Scientist: The target is an Rrf2 family protein from Gammaproteobacteria.

Its sequence is: MVDYRFSTSLHIMLALAYMSHRDPERLVSSSELASSTKSNPTMIRQLLVPLNEAGLIKTYRGKSGGVTLAKEAKDVSLKQIYEASFSSKLMLSRGMGNEDCPIGSNIHCVFDNVLGGMEDVLMTHLEGQNLAELLKSFIK

The starting minibinder is: GLSEDERADVTIFVVLMLDAIHFLREEKLREGIDSAKEDSRLLASYFSEAIDMFNIYKAIRKAQ

Predicted structure:
């Protein structure tokens, strides 16, 4: 079963952007995020770690603590969220050897080229869209 | 160009497909799966899950 790390992290970021839009000083608890994402608080806390390490959110400890965006929503690209969500690149096989592979037939090179092209298109799309733009389509 | 709604749909689709692709890759590495037949079966299963989630997100967004 797919664990949906990226889509859940994006949902967390959208919820934070929404709350910040309405009340810039509001901190959002992990329980509120779990309710919004239909996830459990343990999964939410696990996903908050890489988002914080990437500098996309700030966490505040204590009774009145919570989570907020570390940057304005317009300054958060979806590519940044993607990179925080995964430790490895999608199609690293492009770097394994061009046509020098001993079993490298035209078929293997064709697959590598298609996969690399697909990765480039997906990354360009994520880089060209920010969190604020995506939020607009959800709150209109 | 694409409307804001169409762009949002494309974005959600891309996000879910990347989730599915990365999950497949992690499962192959963890389980040591290197059969083309199993790769095809797992990919179809994970893409089917991602498509189901896409339709759920689309319905939620439209209901707002």
């Amino acid at each position: 079963m797919v664990d949906y790390r990226f889509s859940t992290s994006l949902h967390i970021m959208l919820a934070l952007a929404y709350m910040s839009h309405r009340d810039p000083e509001r901190l959002v608890s992990s329980s509120e995020l779990a309710s919004s994402t239909k996830s459990n608080p343990t999964m939410i806390r696990q996903l908050l770690v890489p988002l914080n390490e990437a500098g996309l959110i700030k966490t505040y400890r204590g009774k009145s603590g919570g989570v907020t965006l570390a940057k304005e929503a317009k300054d958060v690209s979806l590519k940044q969220i993607y990179e925080a969500s995964f430790s490895s690149k999608l199609m690293l096989s492009r770097g394994m050897g061009n046509e020098d592979c001993p079993i490298g037939s035209n078929i293997h090179c064709v697959f590598d080229n298609v996969l690399g092209g697909m990765e480039d298109v997906l990354m360009t799309h994520l880089e060209g869209q920010n969190l604020a733009e995506l939020l607009k389509s959800f709150i209109k | 160009g694409l409307s804001e709604d169409e762009r949002a749909d494309v974005t959600i689709f891309v996000v879910l497909m990347l989730d599915a692709i990365h999950f497949l890759r992690e499962e192959k590495l963890r389980e040591g799966i290197d059969s083309a037949k199993e790769d095809s079966r797992l990919l179809a299963s994970y893409f089917s899950e991602a498509i189901d989630m896409f339709n759920i997100y689309k319905a939620i967004r439209k209901a707002q």

Every structure and outcome here comes from prediction, and none from measurement.

What happens with Met53Lys, in the binder's second helix, where methionine rests against the target's Tyr4?

Colleague: The predicted effect is neutral, so the starting design stays. Lysine still lies against Tyr4, probably because the long hydrocarbon part of its side chain can stand in for methionine.

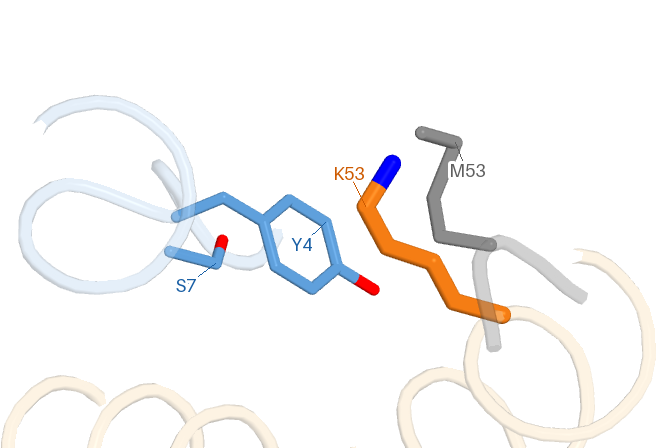
Met53Lys near target Tyr4 and Ser7, with the old side chain in gray, the new one in orange and target residues in blue. Only one of the repeated predictions is pictured each time, with dashes for its possible hydrogen bonds; the text counts only contacts that most of the models share.

Scientist: Asp39, in the same helix, has no consistent partner on the target. What does Asp39Met do?

Colleague: It is computed to be strongly favorable and becomes the best design so far. Methionine reaches the target's Phe111, and the pose shifts: binder Val14, Leu18 and Leu24 pick up target His125, Glu119 and Leu115, respectively. A flexible nonpolar chain likely suits the aromatic ring better than a carboxylate does, though the shift may supply part of the gain.

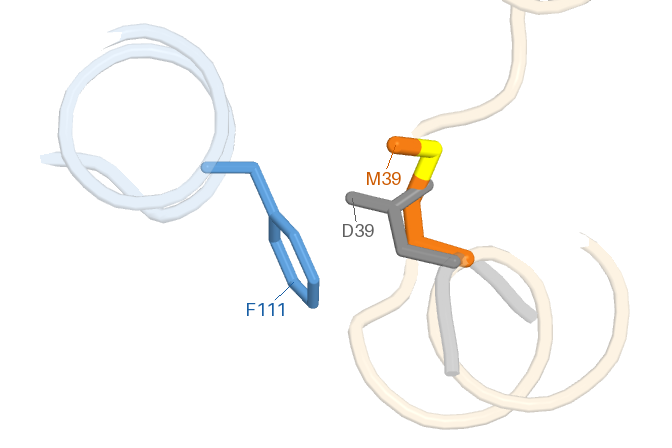
Asp39Met beside target Phe111, with the old binder laid onto the new pose.

Scientist: In the binder's loop, Asp34 leans on the target's His108. How does Asp34Leu fare?

Colleague: The predicted effect is strongly negative, and aspartate stays. Leucine hydrogen bonds to His108 through the backbone, but its side chain offers nothing polar. Aspartate may be the better neighbor for histidine, or may help shape the loop.

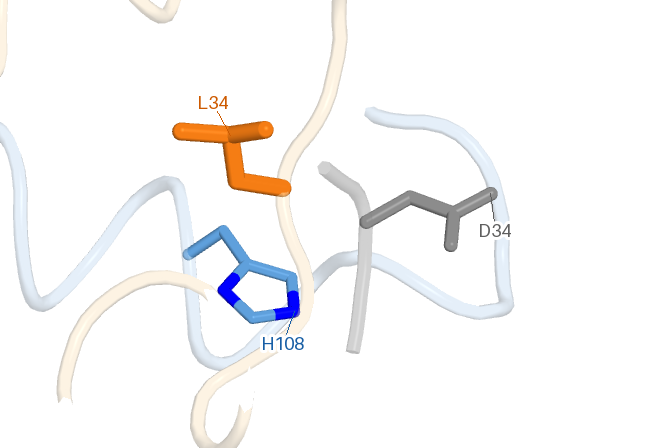
Asp34Leu next to target His108.

Scientist: Asp19, in the binder's first helix, touches target Tyr4 and Phe6, and hydrogen bonds to the backbone of Arg5, Phe6 and Ser7 and to Ser7's side chain. What about Asp19Phe?

Colleague: That swap is computed to be highly unfavorable and is dropped. The binder can no longer be placed reliably, so any new contacts are uncertain. The carboxylate probably anchors it at the start of a target helix, and a bulky ring cannot replace those hydrogen bonds.

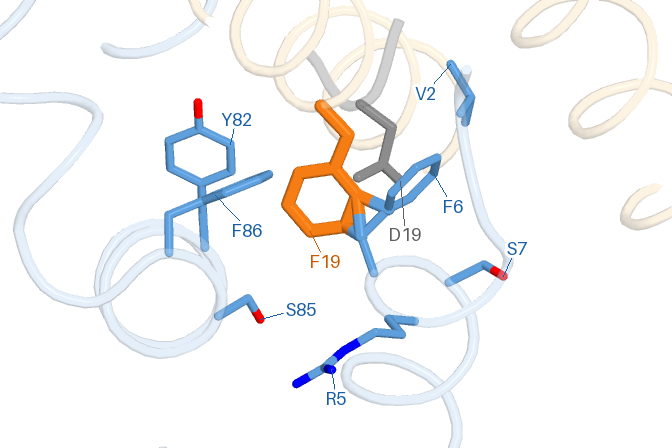
Asp19Phe among target residues including Arg5, Phe6, Ser7 and Tyr82.

Scientist: And Ala50Leu? That alanine, in the second helix, only grazes the target's Tyr4.

Colleague: Here the predicted effect is negative, so alanine remains. Despite its size, leucine finds no lasting contact with the target. It may be awkward to accommodate, but the contacts don't establish why.

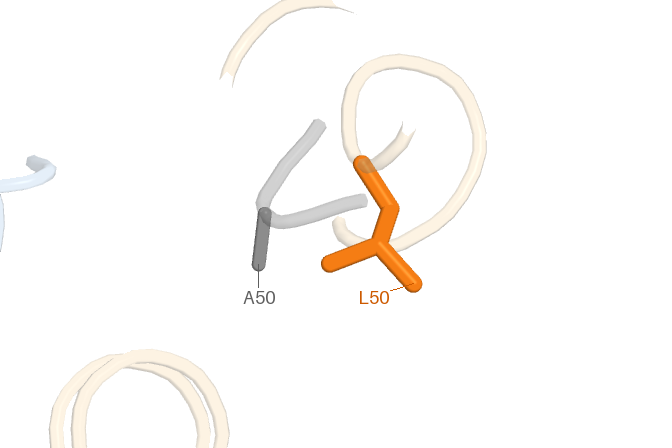
Ala50Leu, with the old binder laid onto the new pose and no target residue close enough to draw.

Scientist: Met17, in the binder's first helix, just brushes the target's Leu122. What comes of Met17Ile?

Colleague: It is computed to be unfavorable, and methionine is retained. Isoleucine makes fuller contact with Leu122, so that contact doesn't account for the loss. One possibility is that its branch near the backbone suits the helix less well.

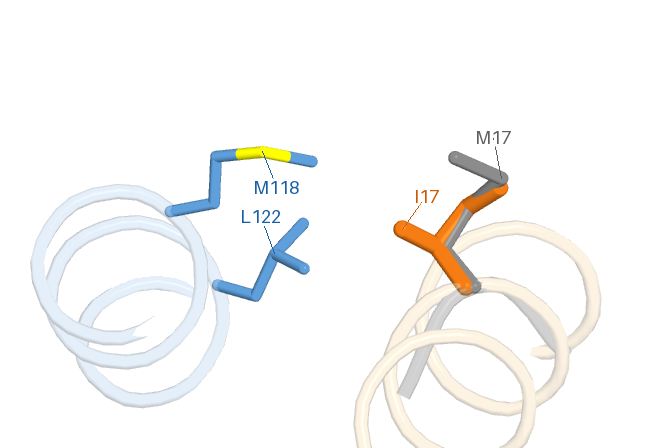
Met17Ile with target Met118 and Leu122.

Scientist: Back in the loop, the binder's Ile33 has only a glancing contact with target His108. What does Ile33Thr give?

Colleague: A negative predicted effect, so it isn't kept. Threonine makes a backbone hydrogen bond with His108, while binder Arg61 loses its bond to the backbone of target Ser137. Perhaps the larger, nonpolar isoleucine supports the loop better.

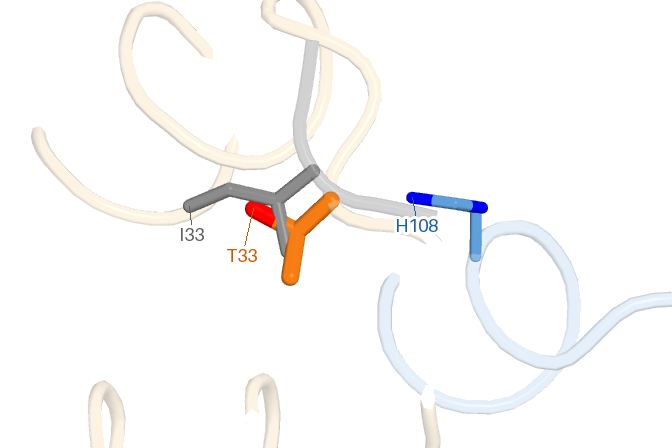
Ile33Thr alongside target His108.

Scientist: Val15, in the binder's first helix, nestles among the target's Phe6, Ser7 and Leu10. How does Val15Ile compare?

Colleague: The swap is computed to be unfavorable, leaving valine in place. Isoleucine touches the same residues, so its extra carbon brings no new partner. That suggests a space valine already fills.

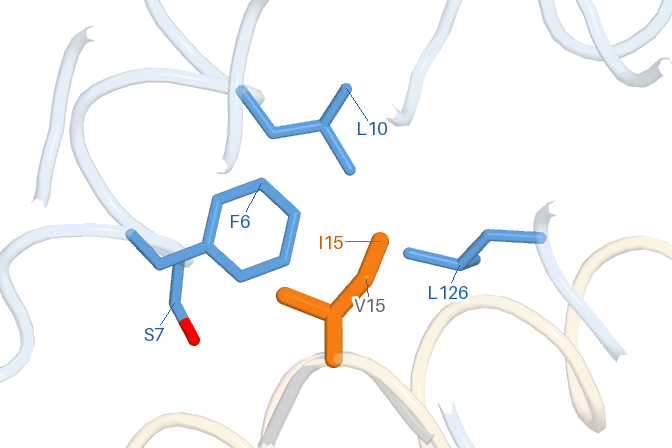
Val15Ile amid target Phe6, Ser7, Leu10 and Leu126.

Scientist: What about Ala36Pro, early in the second helix, where alanine sits against the target's Ile107?

Colleague: This step is computed to be neutral, and the best design so far is unchanged. Proline keeps the Ile107 contact. It often disrupts helices, but is probably tolerated here because a helix's first turn doesn't need the backbone hydrogen that proline lacks.

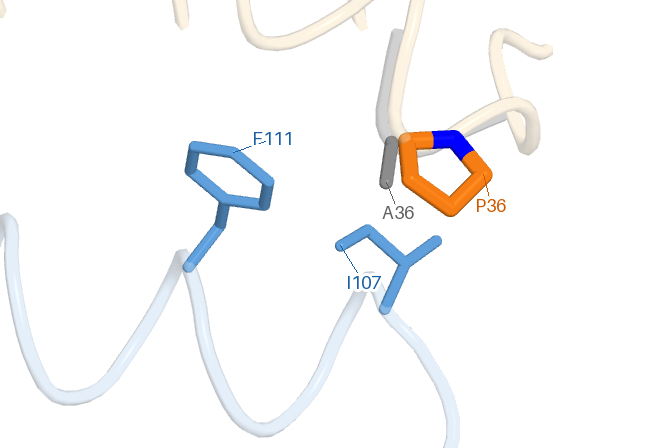
Ala36Pro near target Ile107 and Phe111.

Scientist: Glu49, in the binder's second helix, lies along target Met1, Val2 and Tyr4, hydrogen bonding to Tyr4 and the backbone of Val2. What happens with Glu49Ile?

Colleague: The predicted effect is negative, so glutamate stays. Isoleucine still touches Tyr4 but gives up Met1, Val2 and the hydrogen bonds. Its shorter, branched side chain seems unable to reach the tip of the target's N-terminal tail.

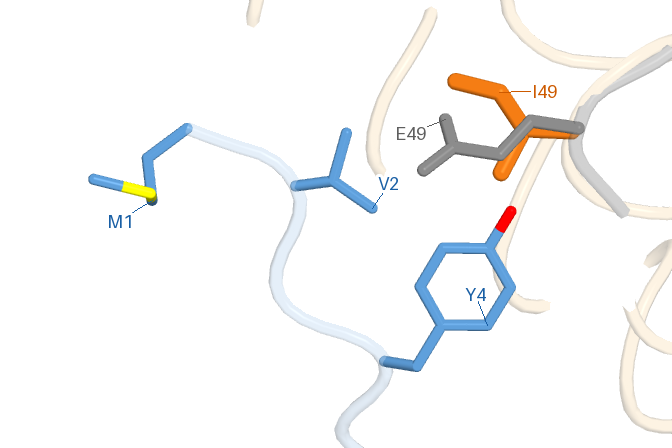
Glu49Ile with target Met1, Val2 and Tyr4.

Scientist: From the first helix, binder Phe23 meets that same tail at Met1, Val2 and Asp3. How does Phe23Arg do?

Colleague: There is essentially no predicted change, and it isn't adopted. Arginine forms a salt bridge with target Asp3 and a hydrogen bond to Tyr4. However, binder Leu16 and Tyr46 lose touch with target Tyr4 and Val2, respectively, which may cancel the benefit.

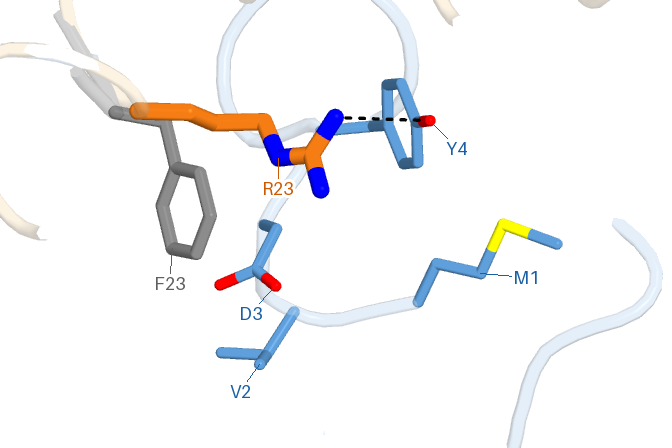
Phe23Arg beside target Met1, Val2, Asp3 and Tyr4.

Scientist: And Phe23Ser, replacing the same ring against the target's Met1, Val2 and Asp3?

Colleague: The predicted effect is positive, and serine joins Met39 in the best design so far. It touches Val2 and hydrogen bonds to the backbone of Asp3. Binder Tyr46 now engages target Met1, and binder Leu43 reaches target Phe111. A small polar residue may let the tail settle more comfortably than either phenylalanine or arginine does.

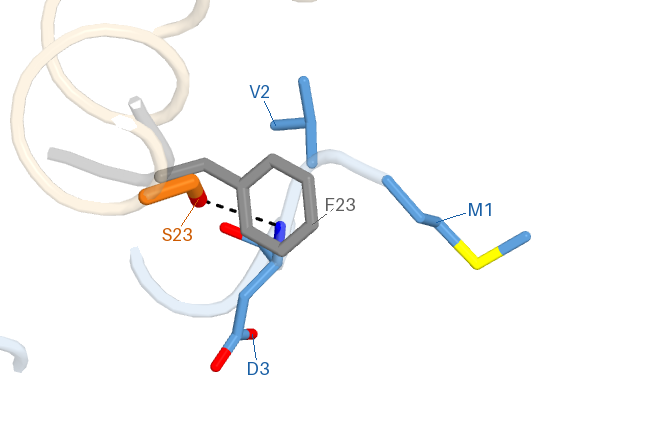
Phe23Ser next to target Met1, Val2 and Asp3.

Scientist: In that design, binder Glu49 contacts target Met1 and Val2, with hydrogen bonds to Val2's backbone and Tyr4. What does Glu49Tyr do?

Colleague: It is computed to be neutral, so glutamate carries on. Tyrosine loses the hydrogen bonds but still covers Met1 and Val2. Since isoleucine loses those neighbors as well, reaching the tip of the tail may matter more than charge.

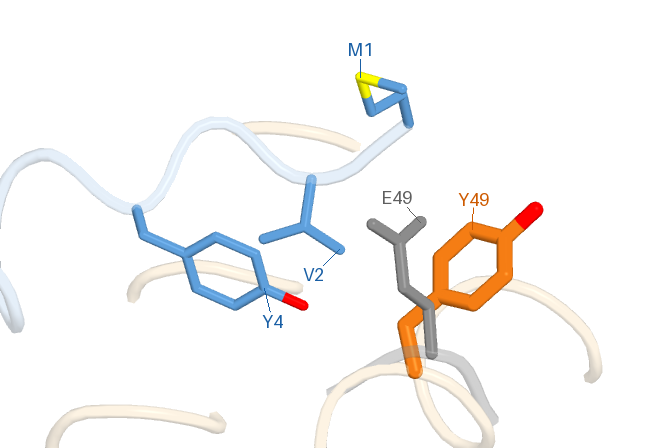
Glu49Tyr near target Met1, Val2 and Tyr4.

Scientist: How about Val15Leu, at the first-helix valine surrounded by target Phe6, Ser7 and Leu10?

Colleague: The predicted effect is large and negative, and valine is kept. Leucine reaches target Leu126 but lets go of Phe6, and binder Leu18 loses target Met123. Together with the isoleucine result, this points to a tight site with little room for anything larger than valine.

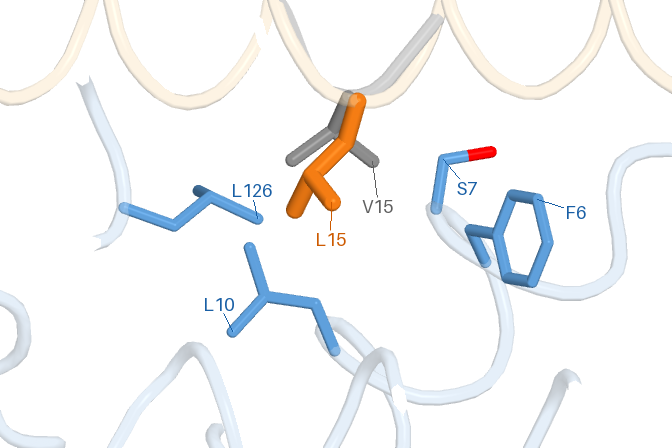
Val15Leu among target Phe6, Ser7, Leu10 and Leu126.

Scientist: Arg7, early in the binder's first helix, skims the target's His125 and Gln129. What follows from Arg7Gln?

Colleague: The predicted effect is negligible, so arginine remains. Glutamine makes only faint contact with Gln129. The position appears too peripheral for its charge to count for much.

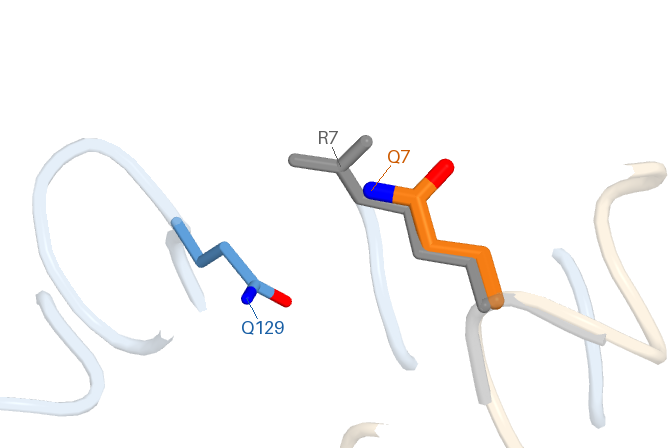
Arg7Gln alongside target Gln129.

Scientist: Further along that helix, binder Leu24 rests on the target's Leu115. How does Leu24Phe fare?

Colleague: It is computed to be favorable and is carried into the best design so far. Phenylalanine keeps Leu115 and adds target Phe111, while binder Leu43 also gains contact with Leu115. The larger ring probably fills out the nonpolar cluster that binder Met39 and Leu43 form over this patch.

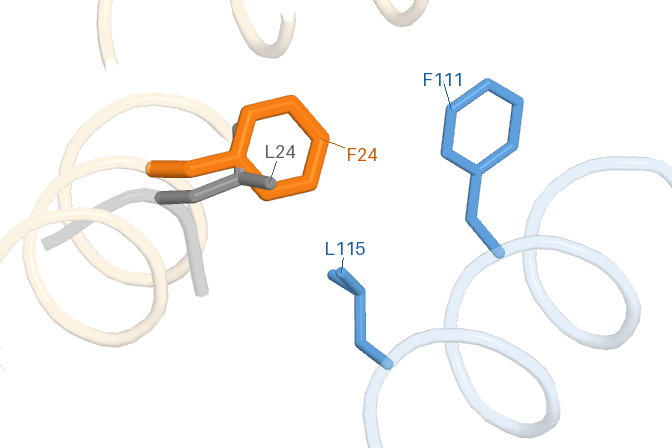
Leu24Phe with target Phe111 and Leu115.

Scientist: Ser40, in the binder's second helix, scarcely reaches the target's Phe111. What about Ser40Tyr?

Colleague: That step is computed to be neutral, and serine stays. Tyrosine lies against Phe111, but binder Ile21 loses target Leu115. With the patch already well covered, another ring may simply trade one contact for another.

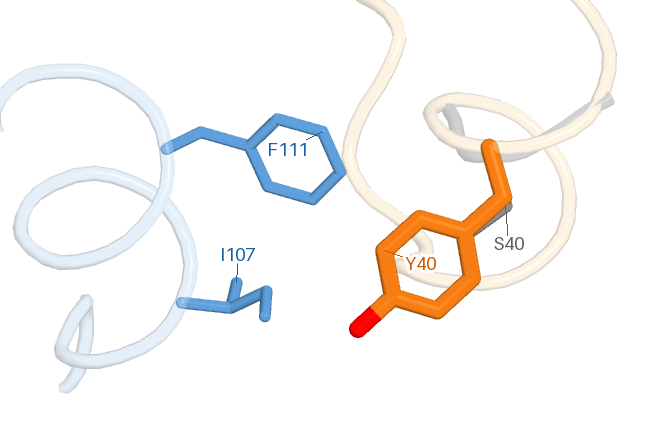
Ser40Tyr beside target Ile107 and Phe111.

Scientist: Binder Glu49 still touches target Met1 and Val2, and hydrogen bonds with Val2 and Tyr4. What does Glu49Gln give?

Colleague: A neutral predicted effect, so the design keeps glutamate. Glutamine preserves the packing and hydrogen bond with Val2, plus the backbone bond to Tyr4. The charge again looks dispensable. Contact with Val2 is what glutamate, tyrosine and glutamine share and isoleucine lacks, although the swaps are made in somewhat different designs.

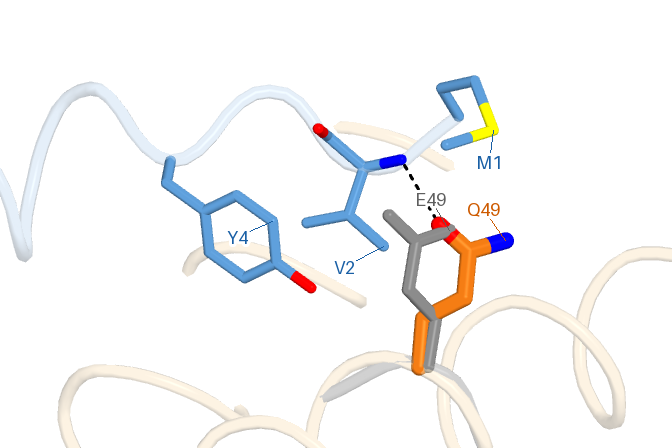
Glu49Gln next to target Met1, Val2 and Tyr4.

Scientist: Ala8, in the binder's first helix, lightly contacts the target's Leu134 and Ser137. What happens with Ala8Thr?

Colleague: It is computed to make little difference and isn't kept. Threonine fits against Leu134, Ser137 and Phe138 on the target and hydrogen bonds to Ser137. Meanwhile binder Thr11 loses Leu134 and binder Arg61 loses Phe138, so the gains are plausibly offset.

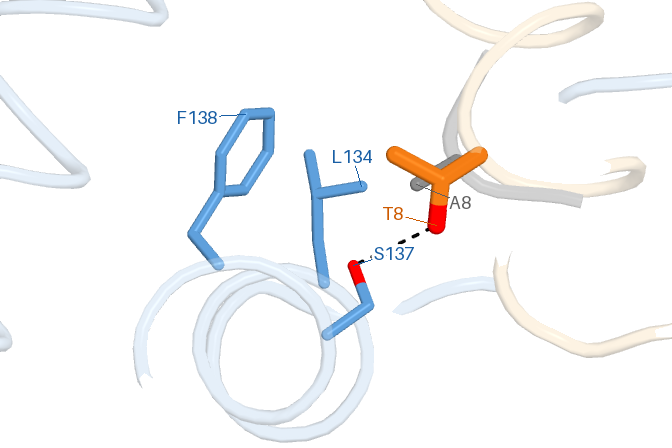
Ala8Thr near target Leu134, Ser137 and Phe138.

Scientist: Which design comes out best overall?

Colleague: The one carrying Phe23Ser/Leu24Phe/Asp39Met. Against the start, the predicted effect is strongly positive, and the interface is modelled with confidence.

Its sequence is: GLSEDERADVTIFVVLMLDAIHSFREEKLREGIDSAKEMSRLLASYFSEAIDMFNIYKAIRKAQ

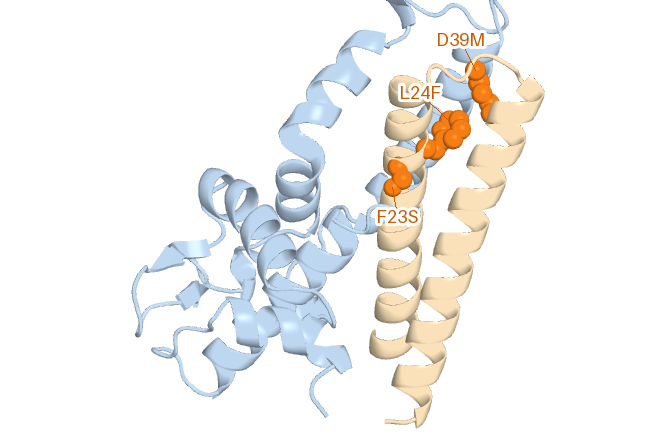
The whole final complex, with the target in pale blue, the binder in pale orange and the Phe23Ser/Leu24Phe/Asp39Met side chains as orange spheres.

Scientist: So what does this target want from a binder?

Colleague: The predictions favor a closely fitted first helix. Binder Asp19 supplies hydrogen bonds to target Phe6 and Ser7, and binder Val15 provides a compact nonpolar group beside them. Around these, binder Val14 and Leu18 cover target Leu122, binder Thr11 bonds to target His125 and Gln129, and binder His22 bonds to target Tyr82, though no swap tests those positions.

They also favor nonpolar cover for the target's Phe111 and Leu115, from methionine at binder position 39 and phenylalanine at 24. Along the target's N-terminal tail, they prefer a small polar residue at binder position 23 and a side chain at 49 long enough to reach target Val2, charged or not.

On the binder, they argue against a bulky ring at 19, anything larger than valine at 15, and leucine in place of the loop's Asp34. Met17, Ile33 and Ala50 also rank above the replacements tried. Extra contacts alone are a poor guide: at positions 8, 23 and 40, larger or longer side chains gain partners while other residues lose theirs, and predicted binding stays about the same.